Our target is glucosamine 6-phosphate N-acetyltransferase: MSPACGMLLDETPLFEPALLQELDWSSKTVSFSPPISPSQPGEGLVLRPLCTADFNRGFYKVLSQLTTVGDVTPEQFIKKFEHMKKTGDYYVIVVEDTNLGQIVATATLITEHKFIHSCAKRGRVEEVVVSDVCRGKQLGKLLVSTLTLLSKKLDCYKITLECAPKNVAFYTKFSYSASDETYMQCRFFD

Our starting binder is an antibody Fv: VH: EVQLVESGAEVVKPGASVKMSCKASGYSLTSSIMHWIKQTPGQGLEWIGAIYPAFVIISYTQKFKVKATLTSDKSSSTAYMQLSSLTSEDSAVYFCARLQLKKGIFSDYWGQGTSVTVSS VL: DIVMTQSPASLTVSLGQRATISCRASKSLLYQDLILLHWYQQRPGQPPKLLIYLASNLASGVPARFNGSGSGTDFTLNIHPVEEEDAATYYCQHFNVYSITFGSGTKLEIK

Predicted structure:
Amino acid sequence: MSPACGMLLDETPLFEPALLQELDWSSKTVSFSPPISPSQPGEGLVLRPLCTADFNRGFYKVLSQLTTVGDVTPEQFIKKFEHMKKTGDYYVIVVEDTNLGQIVATATLITEHKFIHSCAKRGRVEEVVVSDVCRGKQLGKLLVSTLTLLSKKLDCYKITLECAPKNVAFYTKFSYSASDETYMQCRFFD
Amino acid sequence: EVQLVESGAEVVKPGASVKMSCKASGYSLTSSIMHWIKQTPGQGLEWIGAIYPAFVIISYTQKFKVKATLTSDKSSSTAYMQLSSLTSEDSAVYFCARLQLKKGIFSDYWGQGTSVTVSS
Amino acid sequence: DIVMTQSPASLTVSLGQRATISCRASKSLLYQDLILLHWYQQRPGQPPKLLIYLASNLASGVPARFNGSGSGTDFTLNIHPVEEEDAATYYCQHFNVYSITFGSGTKLEIK
């Protein structure tokens, strides 16, 4: 007989949801038309932390639009989720369509600890993806704005990302500027 | 056997506040959105707002943004609605409801209603 | 915001006859492949109870004499044959989690 474990699919959030509710939107320079916000992301939509139940809400289907996701079991997903939750430097947000019971957008903020800048933190945005069926609803703009403000709330000294050259204009709208540094990679698998 | 049990009837004075409760059983309160609906005598149903307790997400109809405050308490499995600055127009029956569409099936569970009478 | 116009406001029908209730939305209630329109019955002194969901599906335990139809902006609830226990007020509802609107209601009386 096995004891109960944390391998259940439920609504336990990856991180404290109050962090999203406490964001200071008065300082943002980005406008929305029609108006939307994290508390009102659009008709039928909810913006919130990832939970393990999102495995059954098409979370990987949305991620597959971005890159290869592989064949992930519920057990692998939950194990990774618990690792990220325990570590505490991962802030995955999702947009759920409550009429369809499906995730339609996601983005990730990672905080990186540094010895520089008086032992500061840096934010990093990764895996911004919006489902093809939800294009034109400003969700990419909303997700990036939300994570930028969250990084500021978490006392990060800056927030960074990598993007294809075609997307530079999109991020410039959120007060990002292109750096003169080159992104370098060494792949071990293709 | 989802069950929603609301607090009892209230008779209150104009200008006061009232806080009513909705105790949930048969499911986890935090895993579903709870709705609040106003019904005045002889008039229709008005949606007040909703709370998603797991994520602390609260939404109101514009008319009720100042009037109503939705909260919940996980440990007691209870959702609350407070109405402030009461007038005679707030006299109504107030329902809590769990309304959801899941896997193509829509389901509803309603409290029995809390009657609020505002009288001088 | 969606406006839901329900007619008639009241209706008196003889036992065994047909009752027809209309609901019109100010814009299409189609959300991808879902028609976000539901019908409720409310008897005096009781909370509303779901009758029809997604325009045409009978809720659990609802007798087959209830029938929902329509698409886009125009919807109909039919009750045939009308029985004594059907005396109630009927509401249509647009449900889109944080955008919920009820029709004004139709009171059905049996003579």

H: and L: mark the binder's heavy and light chains, each numbered sequentially, and residues without a prefix belong to the target. All the structures are modeled, so every effect on binding is a prediction rather than a measurement.

The site spans strand residues V46, R48, P49, E96 and D97, helix residues P17, Q21 and R57, and loops carrying E11, P13, E43, C51 and T98 to L100. At the outset, CDR-H2 lies against E11, V46 and the patch around P49, while the light chain meets E43 and the stretch from D97 to L100.

## Design 1

We begin with L:V97P in CDR-L3, where the valine rests against G44 and T98. Per the model, this change probably enhances recognition of the target, and it becomes the working design.

The proline keeps T98 and gives up G44. Beside it, L:N96 gains a hydrogen bond to T98 and L:Y98 packs against that same threonine, while some heavy-chain contacts shift or lapse. Proline restricts the backbone, so it may hold the loop in a shape that suits T98.

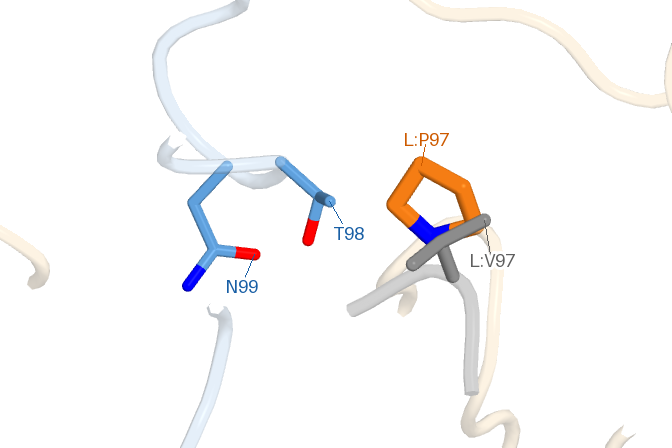
L:V97P near T98 and N99, with the old binder laid onto the new pose, the old side chain gray, the new one orange and target residues blue. Each close-up shows one of several predicted models, with close polar atoms joined by dashes; the description keeps to bonds found in a majority of the models.

## Design 2

Next comes H:S31D + H:Y52W + L:N96S. H:S31 grazes E11, H:Y52 packs against it, and L:N96 hydrogen-bonds to T98 and N99. Here the changes sharply lower predicted binding, so we set them aside.

No reliable pose emerges. Tryptophan may crowd the space by E11, or serine may be too short for the asparagine's bonds, but we cannot separate the effects.

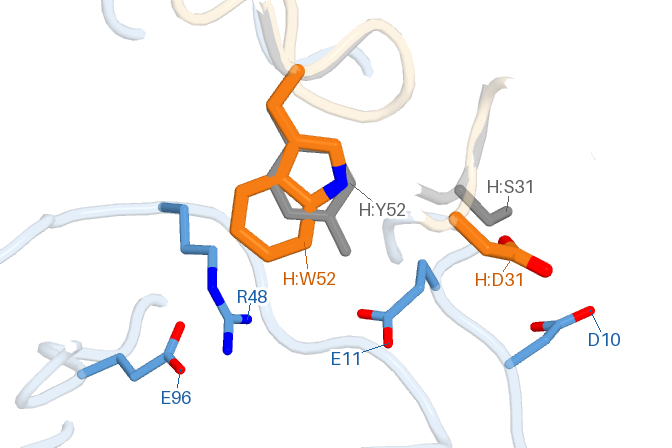
H:Y52W and H:S31D laid onto the earlier pose, near D10, E11, R48 and E96.

## Design 3

Consider H:I57M + L:P97G + L:Y98H. The isoleucine touches V46, the proline T98, and the tyrosine both. The computed verdict is a large loss, and the working design stands.

Methionine still reaches V46, but histidine does not, and glycine hardly meets T98. L:N96 trades its earlier hydrogen bonds for a backbone bond to T98. A more flexible, less well packed CDR-L3 is a plausible cause.

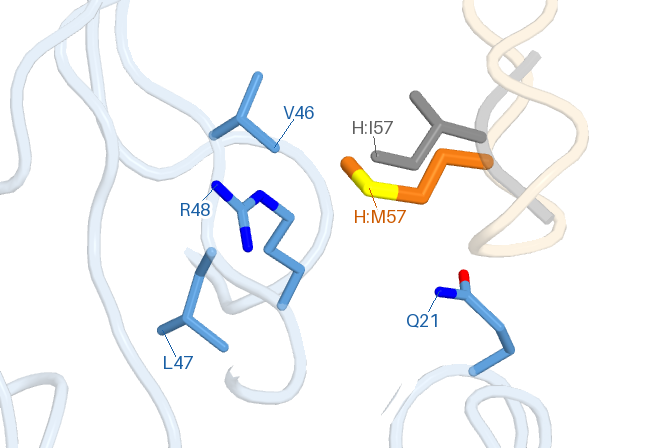
H:I57M near Q21, V46, L47 and R48.

## Design 4

Now take H:Y52R + H:F106R + L:N96E. H:Y52 lies against E11, H:F106 in CDR-H3 has no lasting target contact, and L:N96 bonds to T98 and N99. With these changes, the modeled association seems to improve, and we carry all three forward.

H:R52 forms salt bridges with E11 and E96, although R48 and R57 are close by. L:E96 keeps a hydrogen bond to N99 but sits near the like charge of E43, and H:R106 stays out of contact. The salt bridges could outweigh those repulsions, though no change is tested alone.

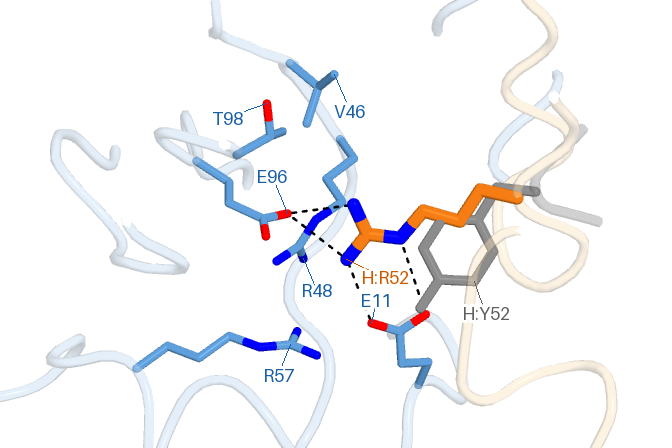
H:Y52R among E11, V46, R48, R57, E96 and T98.

## Design 5

We turn to H:T30V + H:F55I + L:L36Y. H:T30 only brushes E11, and L:L36 only brushes N99. H:F55 packs against E11, P13, R48, P49 and C51, and its backbone hydrogen-bonds to Q21. These changes greatly decrease the binder's predicted affinity, and we drop them.

The model cannot place this variant with confidence. Suspicion falls on position 55, since a branched isoleucine is unlikely to cover the same surface as a flat ring.

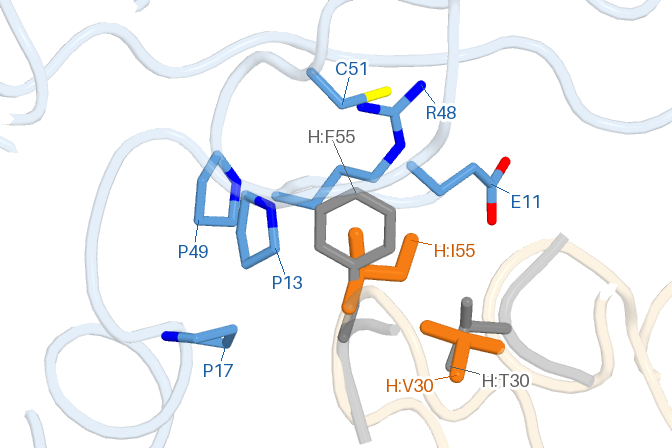
H:F55I and H:T30V laid onto the earlier pose, near E11, P13, P17, R48, P49 and C51.

## Design 6

In H:F55L + H:L101A + L:P97L, we replace that same ring, a leucine that skims N99, and the proline lying on T98 and N99. Per the model, the combination probably impairs recognition severely, so the working design stays.

H:L55 retains only E11 and R48, and H:A101 has no stable contact. L:L97 packs on T98 and makes a backbone hydrogen bond with it, but the pose shifts, breaking the L:K27 salt bridge to E43 and the L:E96 bond to N99. Being hydrophobic may not be enough at position 55.

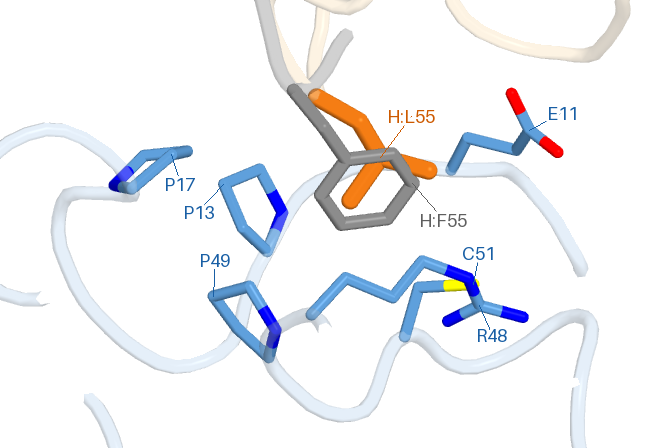
H:F55L near E11, P13, P17, R48, P49 and C51.

## Design 7

Now we have H:F55M + L:L36H + L:Y98V. The phenylalanine covers the patch around P49, L:L36 grazes N99, and L:Y98 spans V46 and T98. Here predicted binding falls steeply, and none of the changes is kept.

Methionine keeps much of the patch but loses E11, valine misses V46, and histidine finds no steady partner. The binder shifts, losing the L:K27 salt bridge and the hydrogen bond from L:Y31 to D97. Removing two aromatic rings may leave it poorly seated.

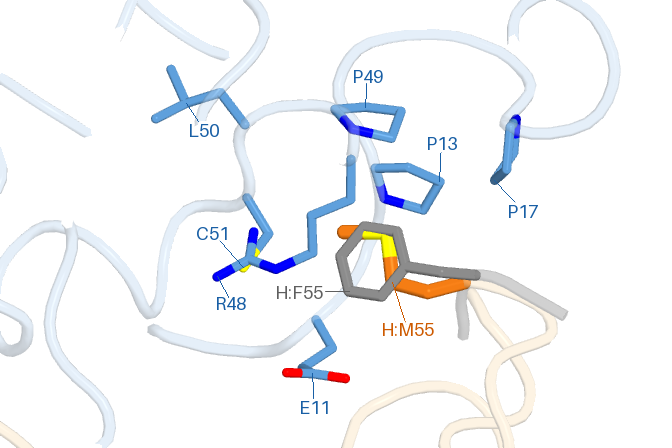
H:F55M near E11, P13, P17, R48, P49, L50 and C51.

## Design 8

The changes are H:A54F + H:F55N + L:L34R. H:A54 packs against E11, H:F55 covers its patch next door, and L:L34 lightly touches N99 and L100. The modeled verdict is a heavy loss, leaving the working design in place.

There is no trustworthy pose to inspect. Small, polar asparagine seems ill suited to packing on prolines and cysteine, and a ring at position 54 may simply not fit.

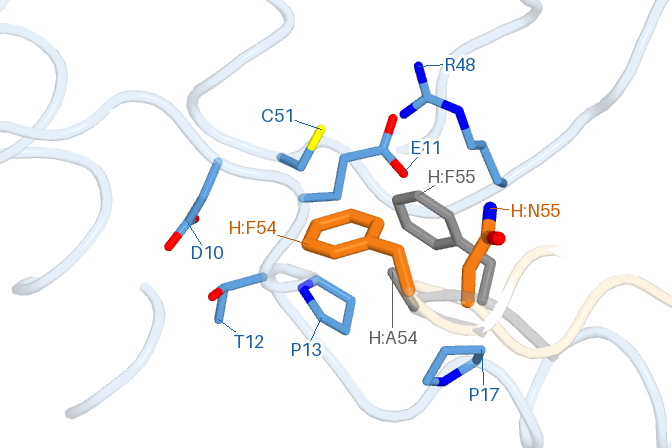
H:F55N and H:A54F laid onto the earlier pose, near D10, E11, T12, P13, P17, R48 and C51.

## Design 9

Next is H:S32G + L:Q32K + L:Y98F. H:S32 makes no steady contact, L:Q32 rests on L100, and L:Y98 on V46 and T98. With this set, the predicted association seems to improve, giving us a new working design.

Lysine still meets L100, phenylalanine still meets V46 and T98, and glycine stays out of contact. The contacts therefore do not explain the gain.

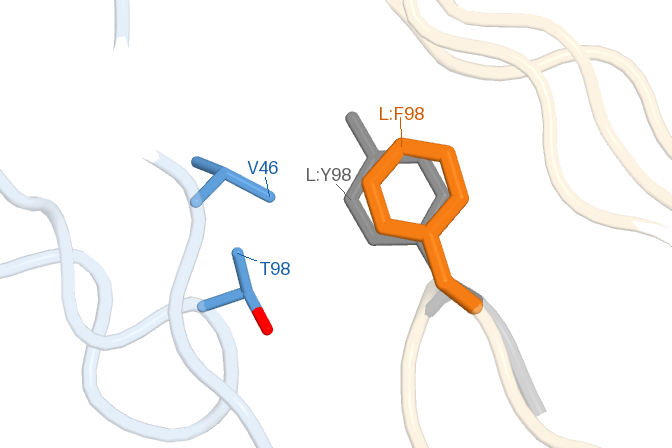
L:Y98F beside V46 and T98.

## Design 10

Consider H:R52Y + L:K32N + L:P97V. The arginine bridges E11 and E96, the lysine packs on L100, and the proline on T98. These changes strongly decrease computed affinity, so we discard them.

Tyrosine touches E11 without the salt bridges, asparagine scarcely reaches L100, and valine keeps T98. CDR-H2 also loses its backbone bonds to Q21 and the H:I57 contact with V46. This fits a role for both arginine and proline, although the shorter residue at L:32 may contribute.

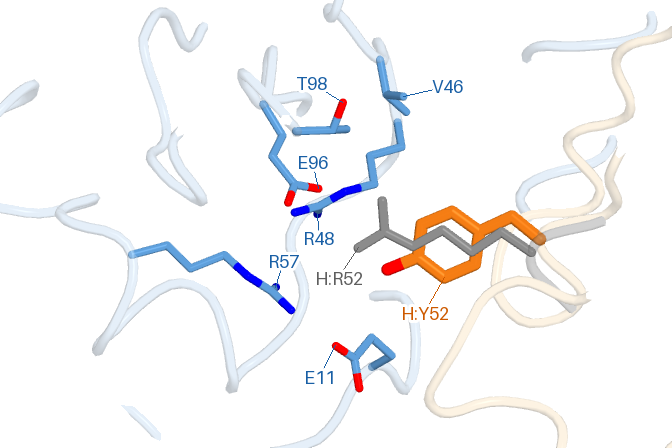
H:R52Y among E11, V46, R48, R57, E96 and T98.

## Design 11

We move to H:F55L + H:I57F + L:Y31T. Alongside the H:F55 patch, H:I57 packs on V46 and R48. L:Y31 hydrogen-bonds to D97 and lies across D97, N99 and L100. Per the model, recognition probably suffers badly, and the working design is unchanged.

No dependable pose is found. Threonine probably cannot match the tyrosine's reach, so both chains may lose a broad contact at once.

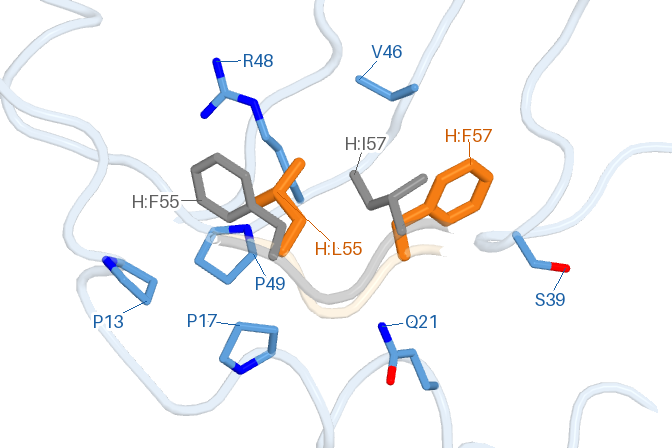
H:F55L and H:I57F laid onto the earlier pose, near P13, P17, Q21, S39, V46, R48 and P49.

## Design 12

L:F98Y restores a hydroxyl to the ring that packs on V46 and T98. Here the change keeps predicted binding about steady, and we stay with phenylalanine.

Tyrosine makes the same contacts, and L:P97 adds one with N99. The hydroxyl seems to matter little, which suggests that design 9 owes its gain to one or both of its other changes.

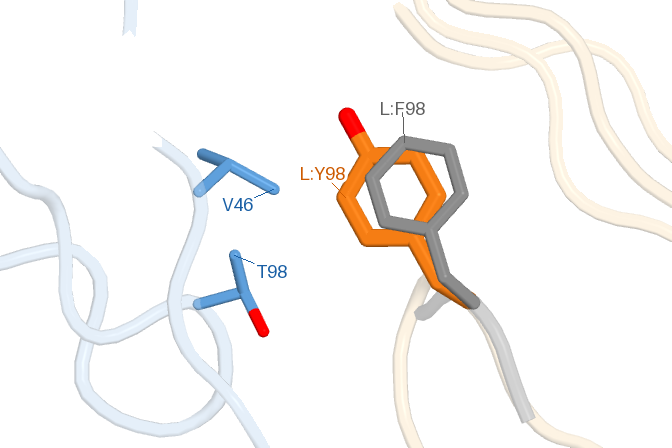
L:F98Y beside V46 and T98.

## Design 13

Now take H:S31D + H:V56L + H:K102E. H:S31 grazes E11, the H:V56 backbone bonds to Q21, and H:K102 has no regular partner. The computed verdict is roughly neutral, and the changes are not adopted.

H:D31 hydrogen-bonds to the E11 backbone, H:L56 adds packing on P17 and A18, and H:E102 forms a salt bridge with R57. Meanwhile H:F55 loses its bond to Q21. That loss, or the cost of stripping water from charged groups, may offset the additions.

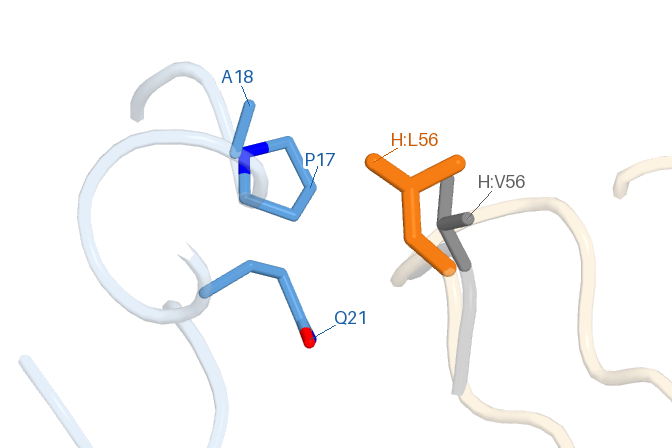
H:V56L near P17, A18 and Q21.

## Design 14

H:S31D + H:V56L + L:L34I alters the serine by E11, the valine bonded to Q21, and a leucine that skims N99 and L100. With these changes, the modeled association seems to hold, and we keep the working design.

The aspartate and isoleucine make only glancing contacts. H:L56 reaches P17 and A18, but neither it nor H:F55 now bonds to Q21, perhaps an even trade.

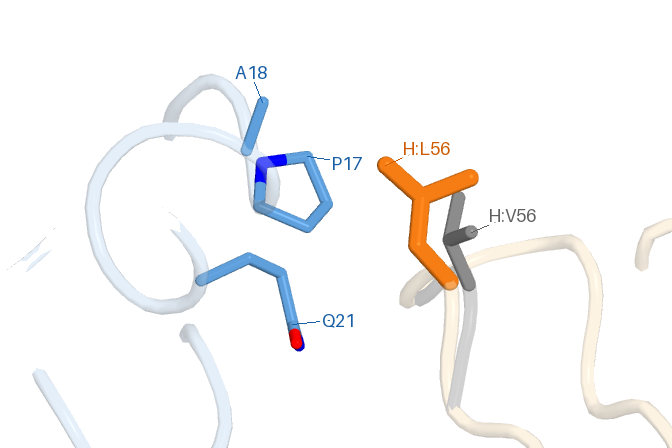
H:V56L beside P17, A18 and Q21.

## Design 15

We look at L:L34I alone, in CDR-L1, where the leucine just brushes N99 and L100. This change does not appreciably alter predicted affinity, so leucine stays.

Isoleucine touches the same residues just as lightly, as we might expect for a conservative swap at the edge of an interface.

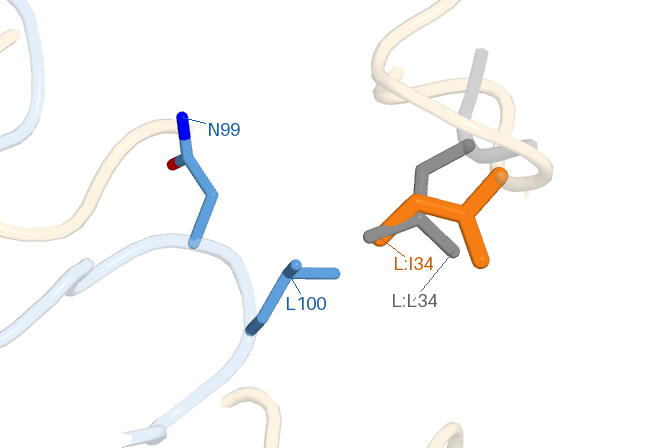
L:L34I near N99 and L100.

## Design 16

Here we have H:S31D + H:V56L + H:K103G. The serine grazes E11, the valine's backbone bonds to Q21, and H:K103 has no persistent contact. Per the model, recognition is probably left intact, and the working design remains.

H:D31 sits near the like charge of E11, and glycine makes no steady contact. H:L56 again gains P17 and A18 while the Q21 bonds disappear, so the effects may cancel.

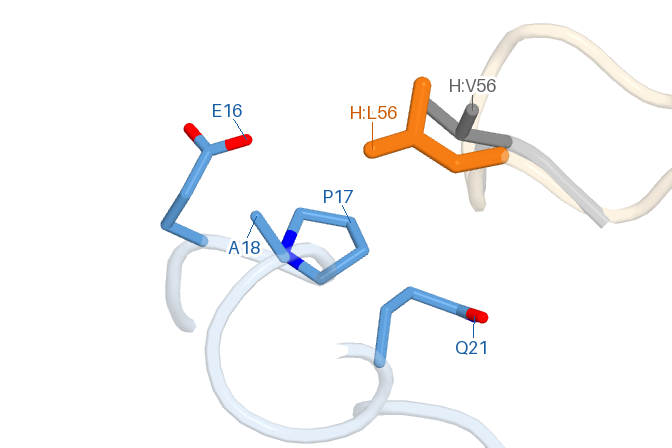
H:V56L near E16, P17, A18 and Q21.

## What this target wants

The best overall is design 9, predicted to bind far better than the start, with a confidently modeled interface. It carries H:S32G + H:Y52R + H:F106R + L:Q32K + L:N96E + L:V97P + L:Y98F.

Its sequence is: VH: EVQLVESGAEVVKPGASVKMSCKASGYSLTSGIMHWIKQTPGQGLEWIGAIRPAFVIISYTQKFKVKATLTSDKSSSTAYMQLSSLTSEDSAVYFCARLQLKKGIRSDYWGQGTSVTVSS VL: DIVMTQSPASLTVSLGQRATISCRASKSLLYKDLILLHWYQQRPGQPPKLLIYLASNLASGVPARFNGSGSGTDFTLNIHPVEEEDAATYYCQHFEPFSITFGSGTKLEIK

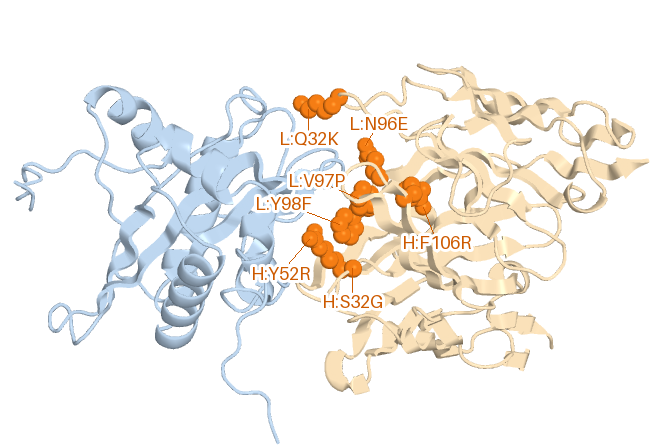
The final complex, with the target pale blue, the binder pale orange and side chains that differ from the start as orange spheres.

In CDR-H2, the predictions favor arginine at H:52 between E11 and E96, and phenylalanine at H:55 across P13, R48, P49 and C51. Around them, H:A54 meets E11, H:I57 meets V46 and R48, and the backbone bonds to Q21.

In the light chain, they favor proline at L:97 against T98 and either phenylalanine or tyrosine at L:98 over V46. The best design also keeps L:K27 paired with E43, L:Y31 bonded to D97, a long side chain at L:32 on L100, and a hydrogen-bonding residue at L:96 for N99.

The modeled results argue against giving up the rings at H:55 and L:98 or the proline at L:97. Every such design fares far worse, though each carries other changes too. Extra contacts at the rim, from H:31, H:56 or H:102, bring no clear predicted gain.